# Antibody mutations against a Capnocytophaga antitoxin

The target was a ribbon-helix-helix domain protein from Capnocytophaga, the antitoxin component of a toxin-antitoxin system.

Target sequence: MLLEEEFEKALSLKEEPKSSLLMIDLVLLARSENISDKEIKATLRHLFVKYYEEGNNNNGESRDKADKIADLLDAIEYDRV

Starting antibody Fv, with heavy (H:) and light (L:) chains each numbered sequentially: VH: QVQLVQSGAEVKKPGASVKVSCKASGYTFTSYGMSWVRQAPGQGLEWMGVIYTGGSTKYAQKLQGRVTMTTDTSTSTAYMELRSLRSDDTAVYYCARQYSGILDVWGQGTTVTVSS VL: DIQMTQSPSSLSASVGDRVTITCRASEDIDDYLSWYQQKPGKAPKLLIYAAGKLQTGVPSRFSGSGSGTDFTLTISSLQPEDFATYYCQQDDDEITFGQGTKLEIK

The two are predicted to dock like this:
């Protein structure tokens, strides 16, 4: 619950690389609080599906958010974070 | 718009290798993964693996050791190479853009025939 | 590997019929499920993602439901262009597809 809200706040930041770095910091923080990578990925996937659907309805900002989440999911999956 | 165009049909002998290309256009190539899926005649779909443009790959356990996936970001092209071909590798090979596990855009398919 | 079992393997139906195809996963995959349509000689086309979300450009007569292990694809009023083979796909782990359901004209 709280983790999803923090990811939403980070995604609402318009300034790069600040938004993307905060997303990474939230993953690291969640791990330090013993939240599993499975749970972190599930939270991110829930947000991905939301913004993927919104992006398909001609929302370019939502498309950009979906792209950031997808890249972070990849980073977690392939140990780049 | 978003389009994946694959290389042409191939005929190979058992023991050979095949390398299929998939040229992407209409989107930021480096932001998405590329999955490869094959379909033997009259059969269902079989996932082969995925590559991301940073070079990270995940291969189906069944094909581990026989498949290599690569990309060339300068040409927005993904490649799949399958080695030590057998007759049961005869199939149509598809590339598909992978977006968080969703295969939302597919290439037209490349027929590979392995004849003894 | 998570195995996906579709039912039925083939189905004959008439234009206007309501059609239901099921997909069962060998373990809980939450809603990590997509549905694809494939016509002969063509690549698959994404219909449904996240178990029930309709892909852009897909007619509203298509719907998906389910979570966990049991999923359905429903076509509310079958059209001539819907005769095809349908595949479910999970992405909770290594991607796997169901064996397919061939929908034929009666």
């Amino acid at each position: 619950m709280l983790l999803e809200e923090e990811f939403e706040k980070a995604l609402s930041l318009k300034e790069e690389p600040k938004s993307s770095l905060l997303m990474i910091d939230l993953v690291l923080l969640a791990r330090s609080e013993n939240i599993s990578d499975k749970e972190i990925k599930a939270t991110l996937r829930h947000l991905f599906v939301k913004y993927y659907e919104e992006g398909n309805n001609n929302n370019g900002e939502s498309r950009d958010k979906a792209d950031k989440i997808a890249d972070l999911l990849d980073a977690i999956e392939y140990d780049r974070v | 718009q978003v389009q994946l165009v694959q290389s042409g049909a191939e005929v190979k002998k058992p023991g050979a290798s095949v390398k299929v290309s998939c040229k992407a256009s209409g989107y930021t190539f480096t932001s998405y993964g590329m999955s490869w899926v094959r379909q033997a005649p009259g059969q269902g779909l079989e996932w082969m693996g995925v590559i991301y443009t940073g070079g990270s790959t995940k291969y189906a356990q069944k094909l581990q050791g026989r498949v290599t996936m690569t990309t060339d970001t300068s040409t927005s092209t993904a490649y799949m190479e399958l080695r030590s071909l057998r007759s049961d590798d005869t199939a149509v090979y598809y590339c598909a853009r992978q977006y968080s596990g969703i295969l939302d855009v597919w290439g037209q398919g490349t027929t590979v025939t392995v004849s003894s | 590997d998570i195995q996906m079992t579709q039912s039925p393997s083939s189905l004959s139906a008439s234009v206007g019929d309501r059609v239901t195809i099921t997909c069962r996963a060998s373990e809980d995959i939450d809603d990590y499920l997509s549905w694809y349509q494939q016509k002969p000689g063509k690549a698959p086309k994404l219909l449904i993602y996240a178990a029930g979300k309709l892909q852009t450009g897909v007619p509203s007569r298509f719907s998906g439901s389910g979570s966990g292990t049991d999923f359905t694809l429903t076509i509310s009023s079958l059209q001539p262009e819907d005769f095809a083979t349908y595949y479910c796909q999970q992405d909770d782990d290594e991607i796997t597809f169901g064996q397919g359901t061939k929908l034929e004209i009666k």

All structures and changes in binding described here were computed, not measured.

## L:D30S

The first design replaced L:D30, a CDR-L1 aspartate with no stable target contact. The L:D30S variant was predicted to bind about as tightly as the incumbent, the best design so far. Serine made no lasting contact either, so the lost charge probably mattered little. The starting antibody remained the incumbent.

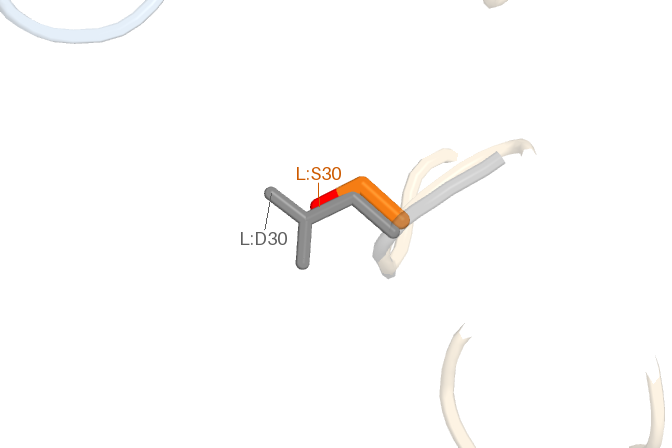
L:D30S, with the old side chain in gray and the new in orange; target residues, blue in these close-ups, are too distant to appear. Throughout, dashed lines are the polar contacts of just the one model drawn; some don't hold up in repeat predictions, and the text doesn't count them.

## H:T57S

H:T57, in CDR-H2, only grazed target Y78. Shortening it to serine appeared to have little effect on predicted binding. Serine grazed Y78 too, suggesting that threonine's methyl group contributed little. The mutation was not kept.

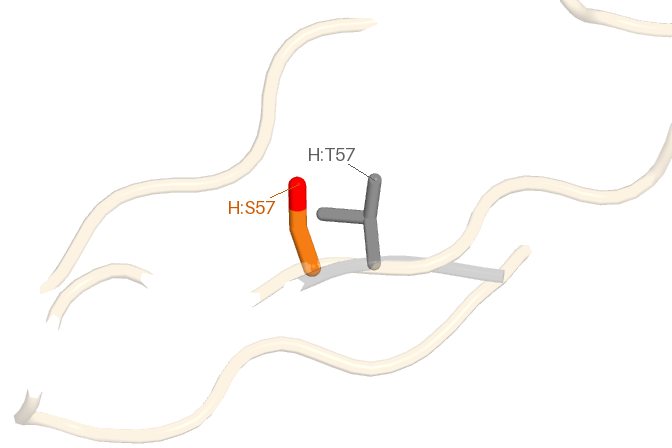
H:T57S, with no target residue near enough to be drawn.

## H:V50G

H:V50, also in CDR-H2, lay at the fringe of target Y78. Bottom line on H:V50G: predicted binding was essentially unaffected, and the incumbent stayed.

Glycine had no stable target contact. H:T53 gained hydrogen bonds to target D71 and R80, while those from H:Y32 to D67 and H:Y52 to D74 disappeared, as did L:K53's packing on E53. These shifts may have offset one another.

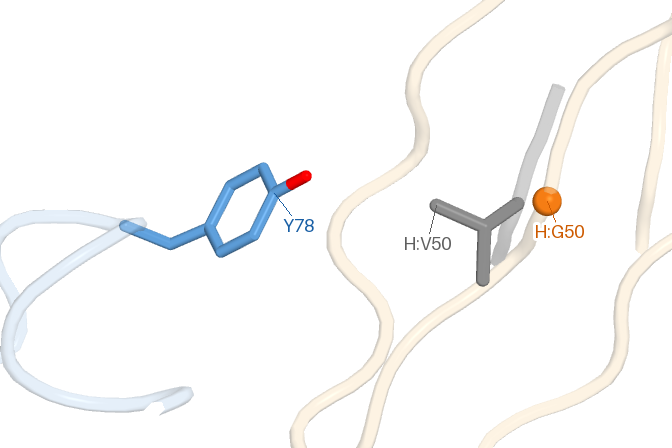
H:V50G beside target Y78.

## H:Y32F/L:Y49F

This design removed the hydroxyl from both H:Y32, which hydrogen-bonded to target D67 from CDR-H1, and L:Y49, a framework residue resting on target Y52. The modelled complex was about as tight as the incumbent's.

H:F32 only brushed D67, while L:F49 packed against target V49, Y52 and E53. Either the hydroxyls mattered little or a gain balanced a loss. Neither mutation was carried forward.

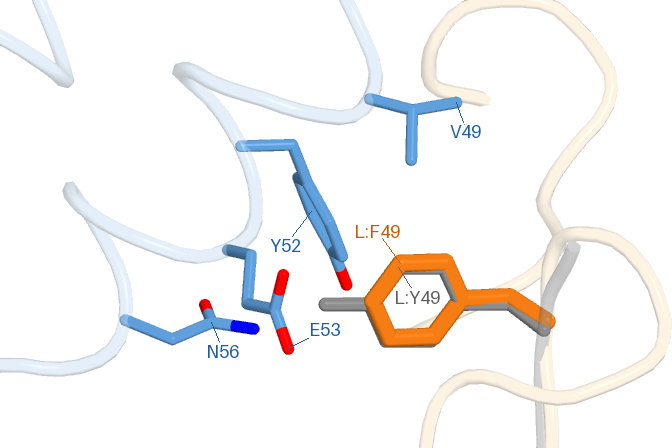
L:Y49F among target V49, Y52, E53 and N56.

## L:Y32E

L:Y32, in CDR-L1, lay against target R45. Changing it to glutamate appeared to impair predicted binding severely, and the design was dropped.

No reliable pose emerged, so the new contacts were unknown. Although glutamate can pair with arginine, L:D31 already formed a salt bridge with R45. A second acid was probably a poor substitute for a broad ring supporting the arginine side chain.

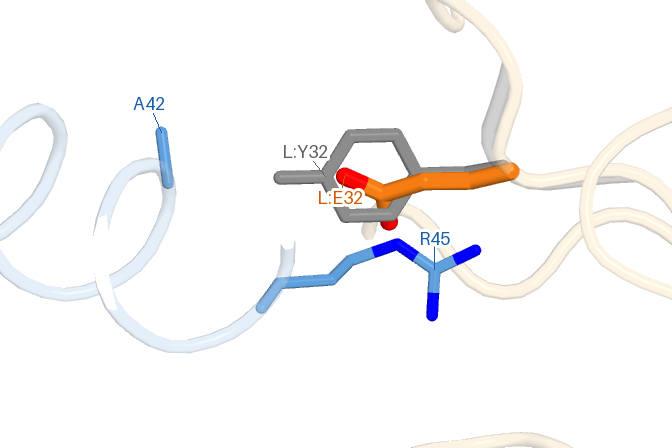
L:Y32E near target A42 and R45.

## H:K58V/L:K53Y

Two lysines were replaced together. H:K58, in CDR-H2, formed a salt bridge with target E77 and packed on Y78. L:K53, in CDR-L2, formed one with target E53 and packed on V49 and E53. Bottom line on the pair: poorer predicted binding, so neither was kept.

The replacements preserved the packing but lost the salt bridges. L:D31 also lost its backbone hydrogen bond to target R45, while H:Y99 gained a bond to the backbone of A66. Removing positive charges opposite acidic residues plausibly hurt, but the cost could not be assigned to either mutation.

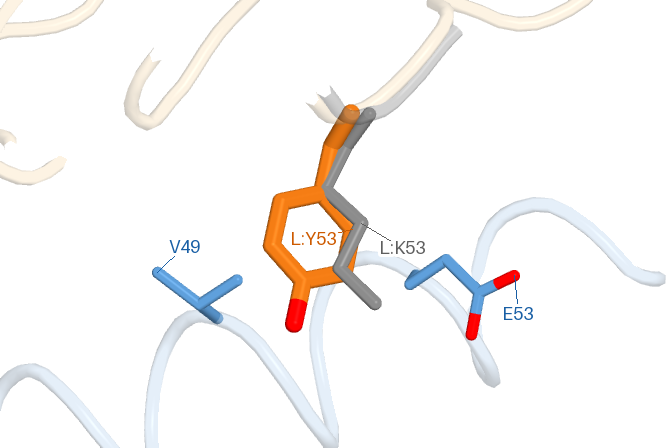
L:K53Y beside target V49 and E53.

## H:Y99D

H:Y99, in CDR-H3, packed against target F48, Y52, A66, D67 and A70, and hydrogen-bonded to D67's side chain and backbone. The H:Y99D variant was predicted to bind less tightly than the incumbent and was set aside.

Aspartate still touched F48 and Y52 and formed a salt bridge with target R63, but it placed a negative charge near D67. Elsewhere, H:I102 gained packing on F48 and L:T56 bonded to the backbone of target N56, while L:Q55 lost its bond to Y52. Trading hydrogen bonds with D67 for repulsion probably outweighed the gains.

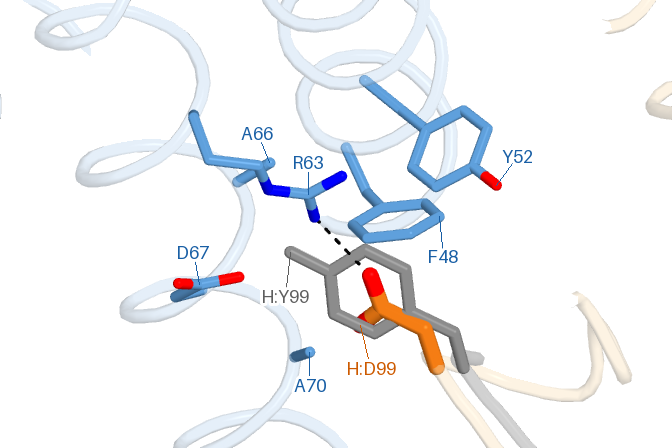
H:Y99D among target F48, Y52, R63, A66, D67 and A70.

## H:Y52N

H:Y52, in CDR-H2, hydrogen-bonded to target D74 and packed against D74 and Y78. Substituting asparagine appeared to improve predicted binding, and this design became the incumbent.

H:N52 retained the packing but hydrogen-bonded to Y78 instead. A compact amide may have fitted this stretch of helix more comfortably than a bulky ring, although the exchange of bonds did not by itself explain the gain.

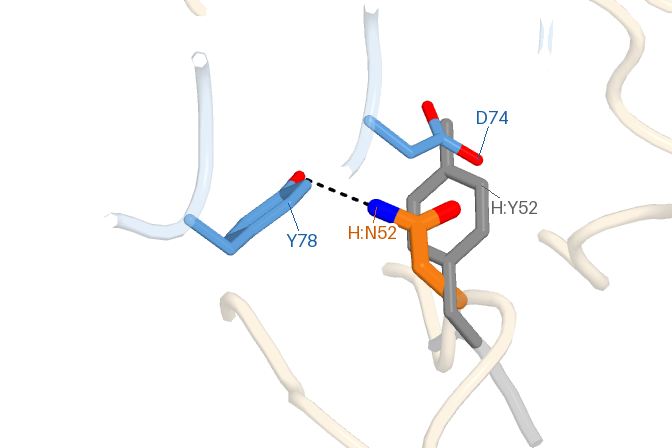
H:Y52N beside target D74 and Y78.

## H:Y99Q/H:S100N

This design changed two CDR-H3 neighbors: H:Y99, with its broad packing and its bonds to target D67, and H:S100, which rested on target F48. Bottom line on the pair: improved predicted binding. Both joined H:Y52N in the new incumbent.

H:Q99 packed on F48 and A70 and hydrogen-bonded to both R63 and D67, while H:N100 stayed against F48. H:S31 gained packing on D67 and H:Y32 bonded to R63, though L:Q55 lost its bond to target Y52. Glutamine's neutral amide both donates and accepts hydrogen bonds, so it may have suited these opposite charges better than aspartate had. Neither mutation was tested alone, so the credit belonged to the pair.

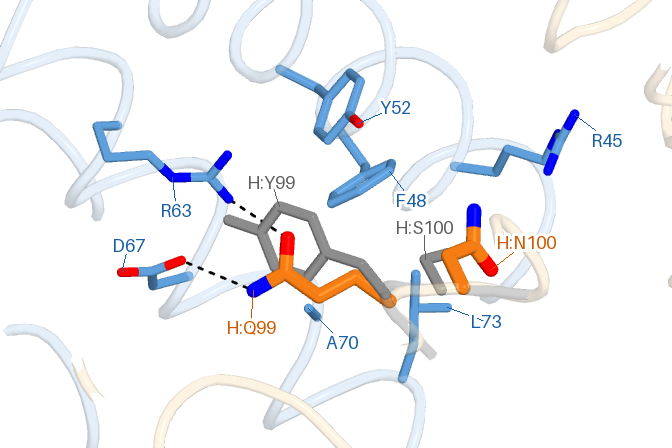
H:Y99Q/H:S100N among target R45, F48, Y52, R63, D67, A70 and L73.

## L:Y49D

The framework residue L:Y49 still packed against target Y52. The L:Y49D variant was predicted to bind far less tightly than the incumbent and was discarded.

The complex could not be modelled with confidence. Phenylalanine had been tolerated here as part of a pair, so the ring probably mattered more than the hydroxyl. Aspartate removed that ring and may also have been repelled by target E53.

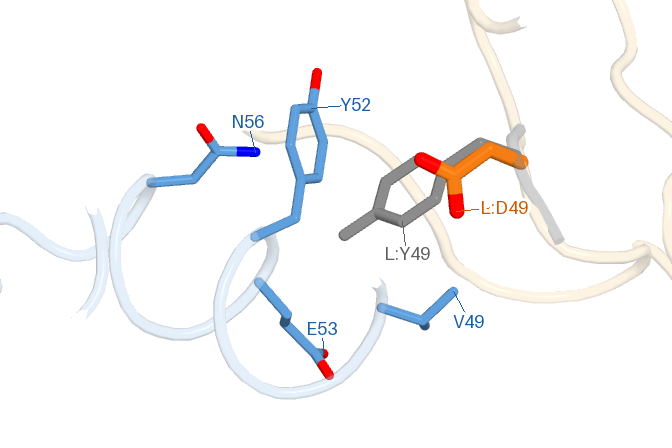
L:Y49D laid onto the earlier design's pose, with target V49, Y52, E53 and N56.

## H:Y32W

In the incumbent, H:Y32 hydrogen-bonded to target R63. Enlarging it to tryptophan appeared to improve predicted binding, and H:Y32W was carried forward into a new incumbent.

H:W32 made only glancing contact with target Y52, R63 and D67, which did not explain the gain. However, H:N100 now packed on target L73, and L:Q55 recovered its hydrogen bond to Y52. The larger ring may have acted indirectly, adjusting how the neighboring loops met the target.

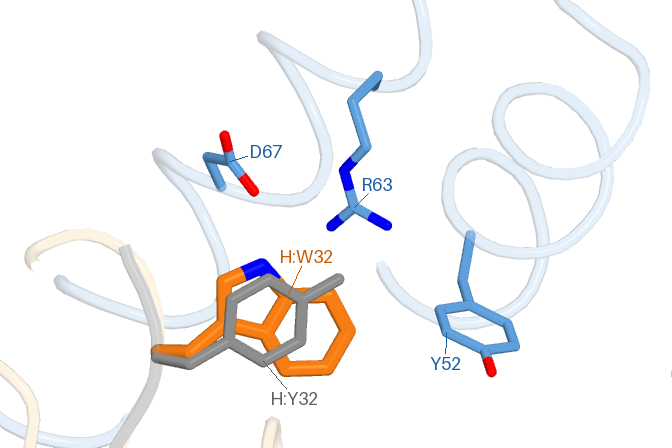
H:Y32W near target Y52, R63 and D67.

## H:S31D/H:I102G

H:S31, in CDR-H1, packed against target D67, while H:I102, in CDR-H3, lightly touched target F48 and Y52. Bottom line on mutating both: much poorer predicted binding, leaving the incumbent in place.

There was no trustworthy pose to inspect. Aspartate could have repelled D67, and glycine could have left a cavity or loosened CDR-H3. The design did not separate these possibilities.

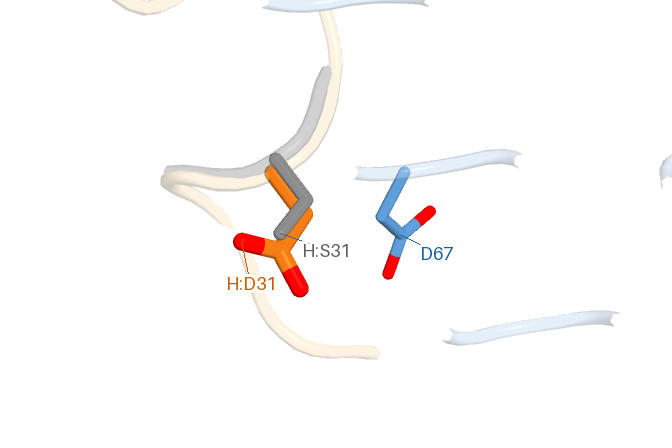
H:S31D laid onto the earlier design's pose, beside target D67.

## H:Q99F/L:K53N

H:Q99 hydrogen-bonded to target R63 and D67 and packed on F48 and A70. L:K53 packed on target V49 and formed a salt bridge with E53. With both replaced, the variant was predicted to bind far more weakly than the incumbent, and it was not kept.

Its pose was uncertain. Phenylalanine's side chain cannot supply the hydrogen bonds that tyrosine and glutamine made at H:99, and asparagine cannot form a salt bridge. Either loss, or both, could have been responsible.

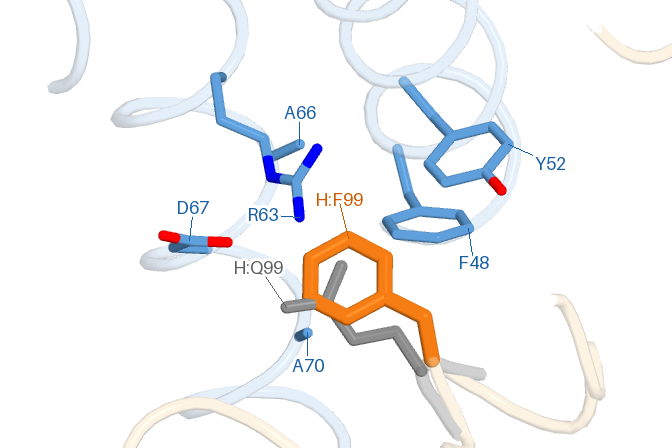
H:Q99F among target F48, Y52, R63, A66, D67 and A70.

## H:D104M

H:D104, at the base of CDR-H3, hydrogen-bonded to target Y52 and packed against it. Methionine here appeared to impair predicted binding greatly, so the aspartate stayed.

H:M104 kept the packing but lost the hydrogen bond. Farther away, H:S31 lost contact with target D67, and H:T53 lost a hydrogen bond to D71. Aspartate in this position often helps shape CDR-H3, so its removal may have disturbed the wider fit as well as the bond to Y52.

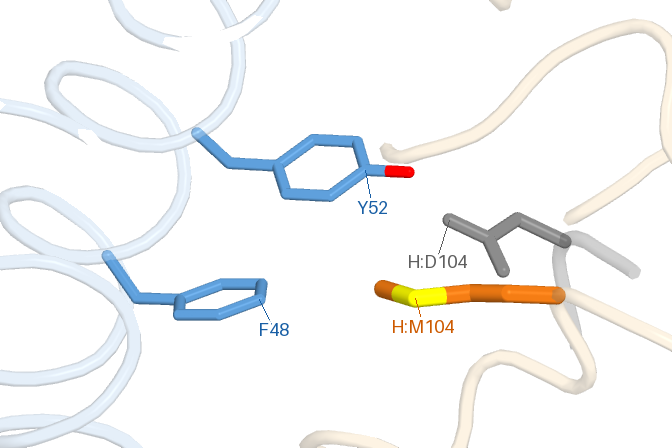
H:D104M beside target F48 and Y52.

## L:T56N

L:T56, in CDR-L2, skimmed target N56 and N57. Bottom line on L:T56N: predicted binding was about the same, and the incumbent stood.

The new asparagine packed against target N56 and hydrogen-bonded to its backbone. At the edge of an interface, such a bond may merely replace one with water.

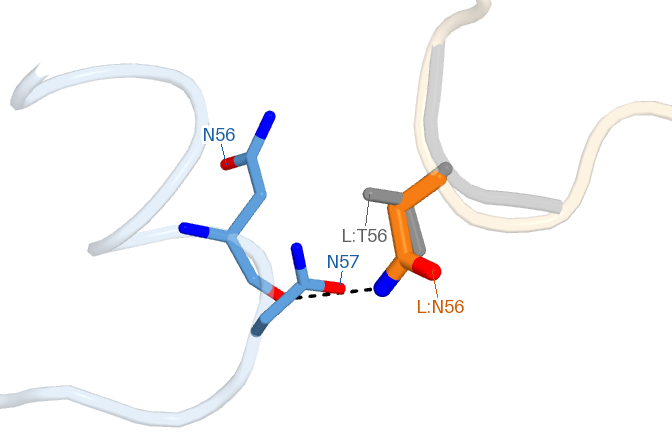
L:T56N near target N56 and N57.

## H:K58A

H:K58 still formed its salt bridge with target E77 and packed on Y78. The H:K58A variant was predicted to bind about as tightly as the incumbent and was not adopted.

Alanine kept contact with Y78, suggesting that the salt bridge was dispensable. This pointed toward L:K53Y as the costly half of H:K58V/L:K53Y, though without proof, since both the replacement at H:58 and the background differed.

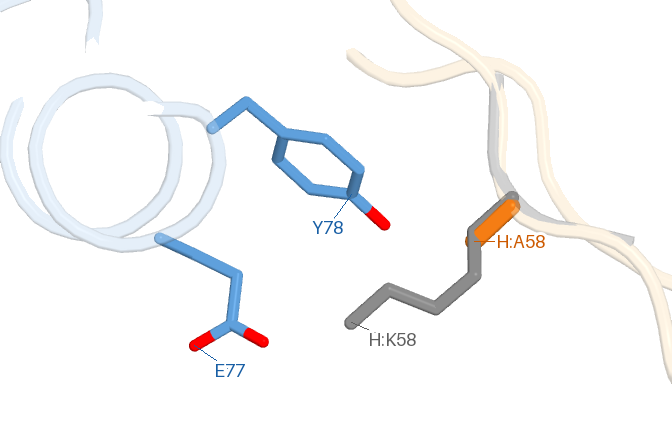
H:K58A beside target E77 and Y78.

## The best design and what the target wanted

The best design carried H:Y32W/H:Y52N/H:Y99Q/H:S100N and an unchanged light chain. It had a confidently modelled interface and was predicted to bind far better than the starting antibody.

Final sequence: VH: QVQLVQSGAEVKKPGASVKVSCKASGYTFTSWGMSWVRQAPGQGLEWMGVINTGGSTKYAQKLQGRVTMTTDTSTSTAYMELRSLRSDDTAVYYCARQQNGILDVWGQGTTVTVSS VL: DIQMTQSPSSLSASVGDRVTITCRASEDIDDYLSWYQQKPGKAPKLLIYAAGKLQTGVPSRFSGSGSGTDFTLTISSLQPEDFATYYCQQDDDEITFGQGTKLEIK

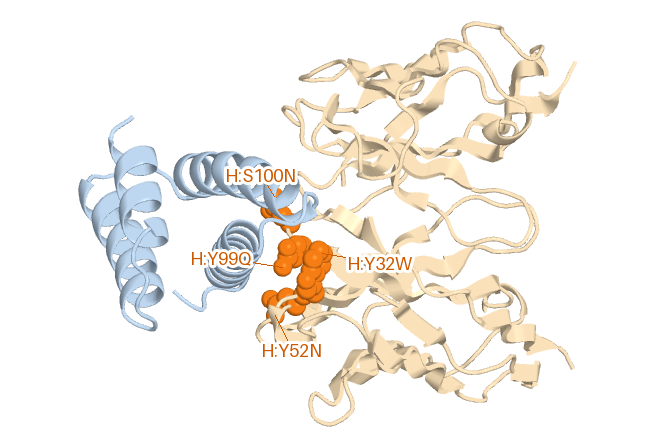
The final complex, with the target in pale blue, the binder in pale orange and the mutated side chains as orange spheres.

On the target's helical surface from R45 to E53, the predictions favored aromatic packing backed by polar partners. They supported keeping L:Y32 against R45, a ring at L:49 against Y52, and H:D104 hydrogen-bonded to Y52. L:D31 and L:D91 formed salt bridges with R45 but were never varied. The case for L:K53 opposite E53 rested only on paired mutations.

From target R63 to Y78, the predictions favored neutral, hydrogen-bonding side chains: H:Q99 between R63 and D67, together with H:N100 against F48 and L73, and H:N52 against D74 and Y78, supported by H:T53's bonds to D71 and D74. Tryptophan was preferred at H:32 despite little direct contact. L:30, L:56, H:50, H:57 and H:58 tolerated the single mutations tried.

The predictions argued against placing an acid near target D67, exchanging the rings at L:32 or L:49 for acids, and replacing H:D104's hydrogen bond with hydrophobic packing alone.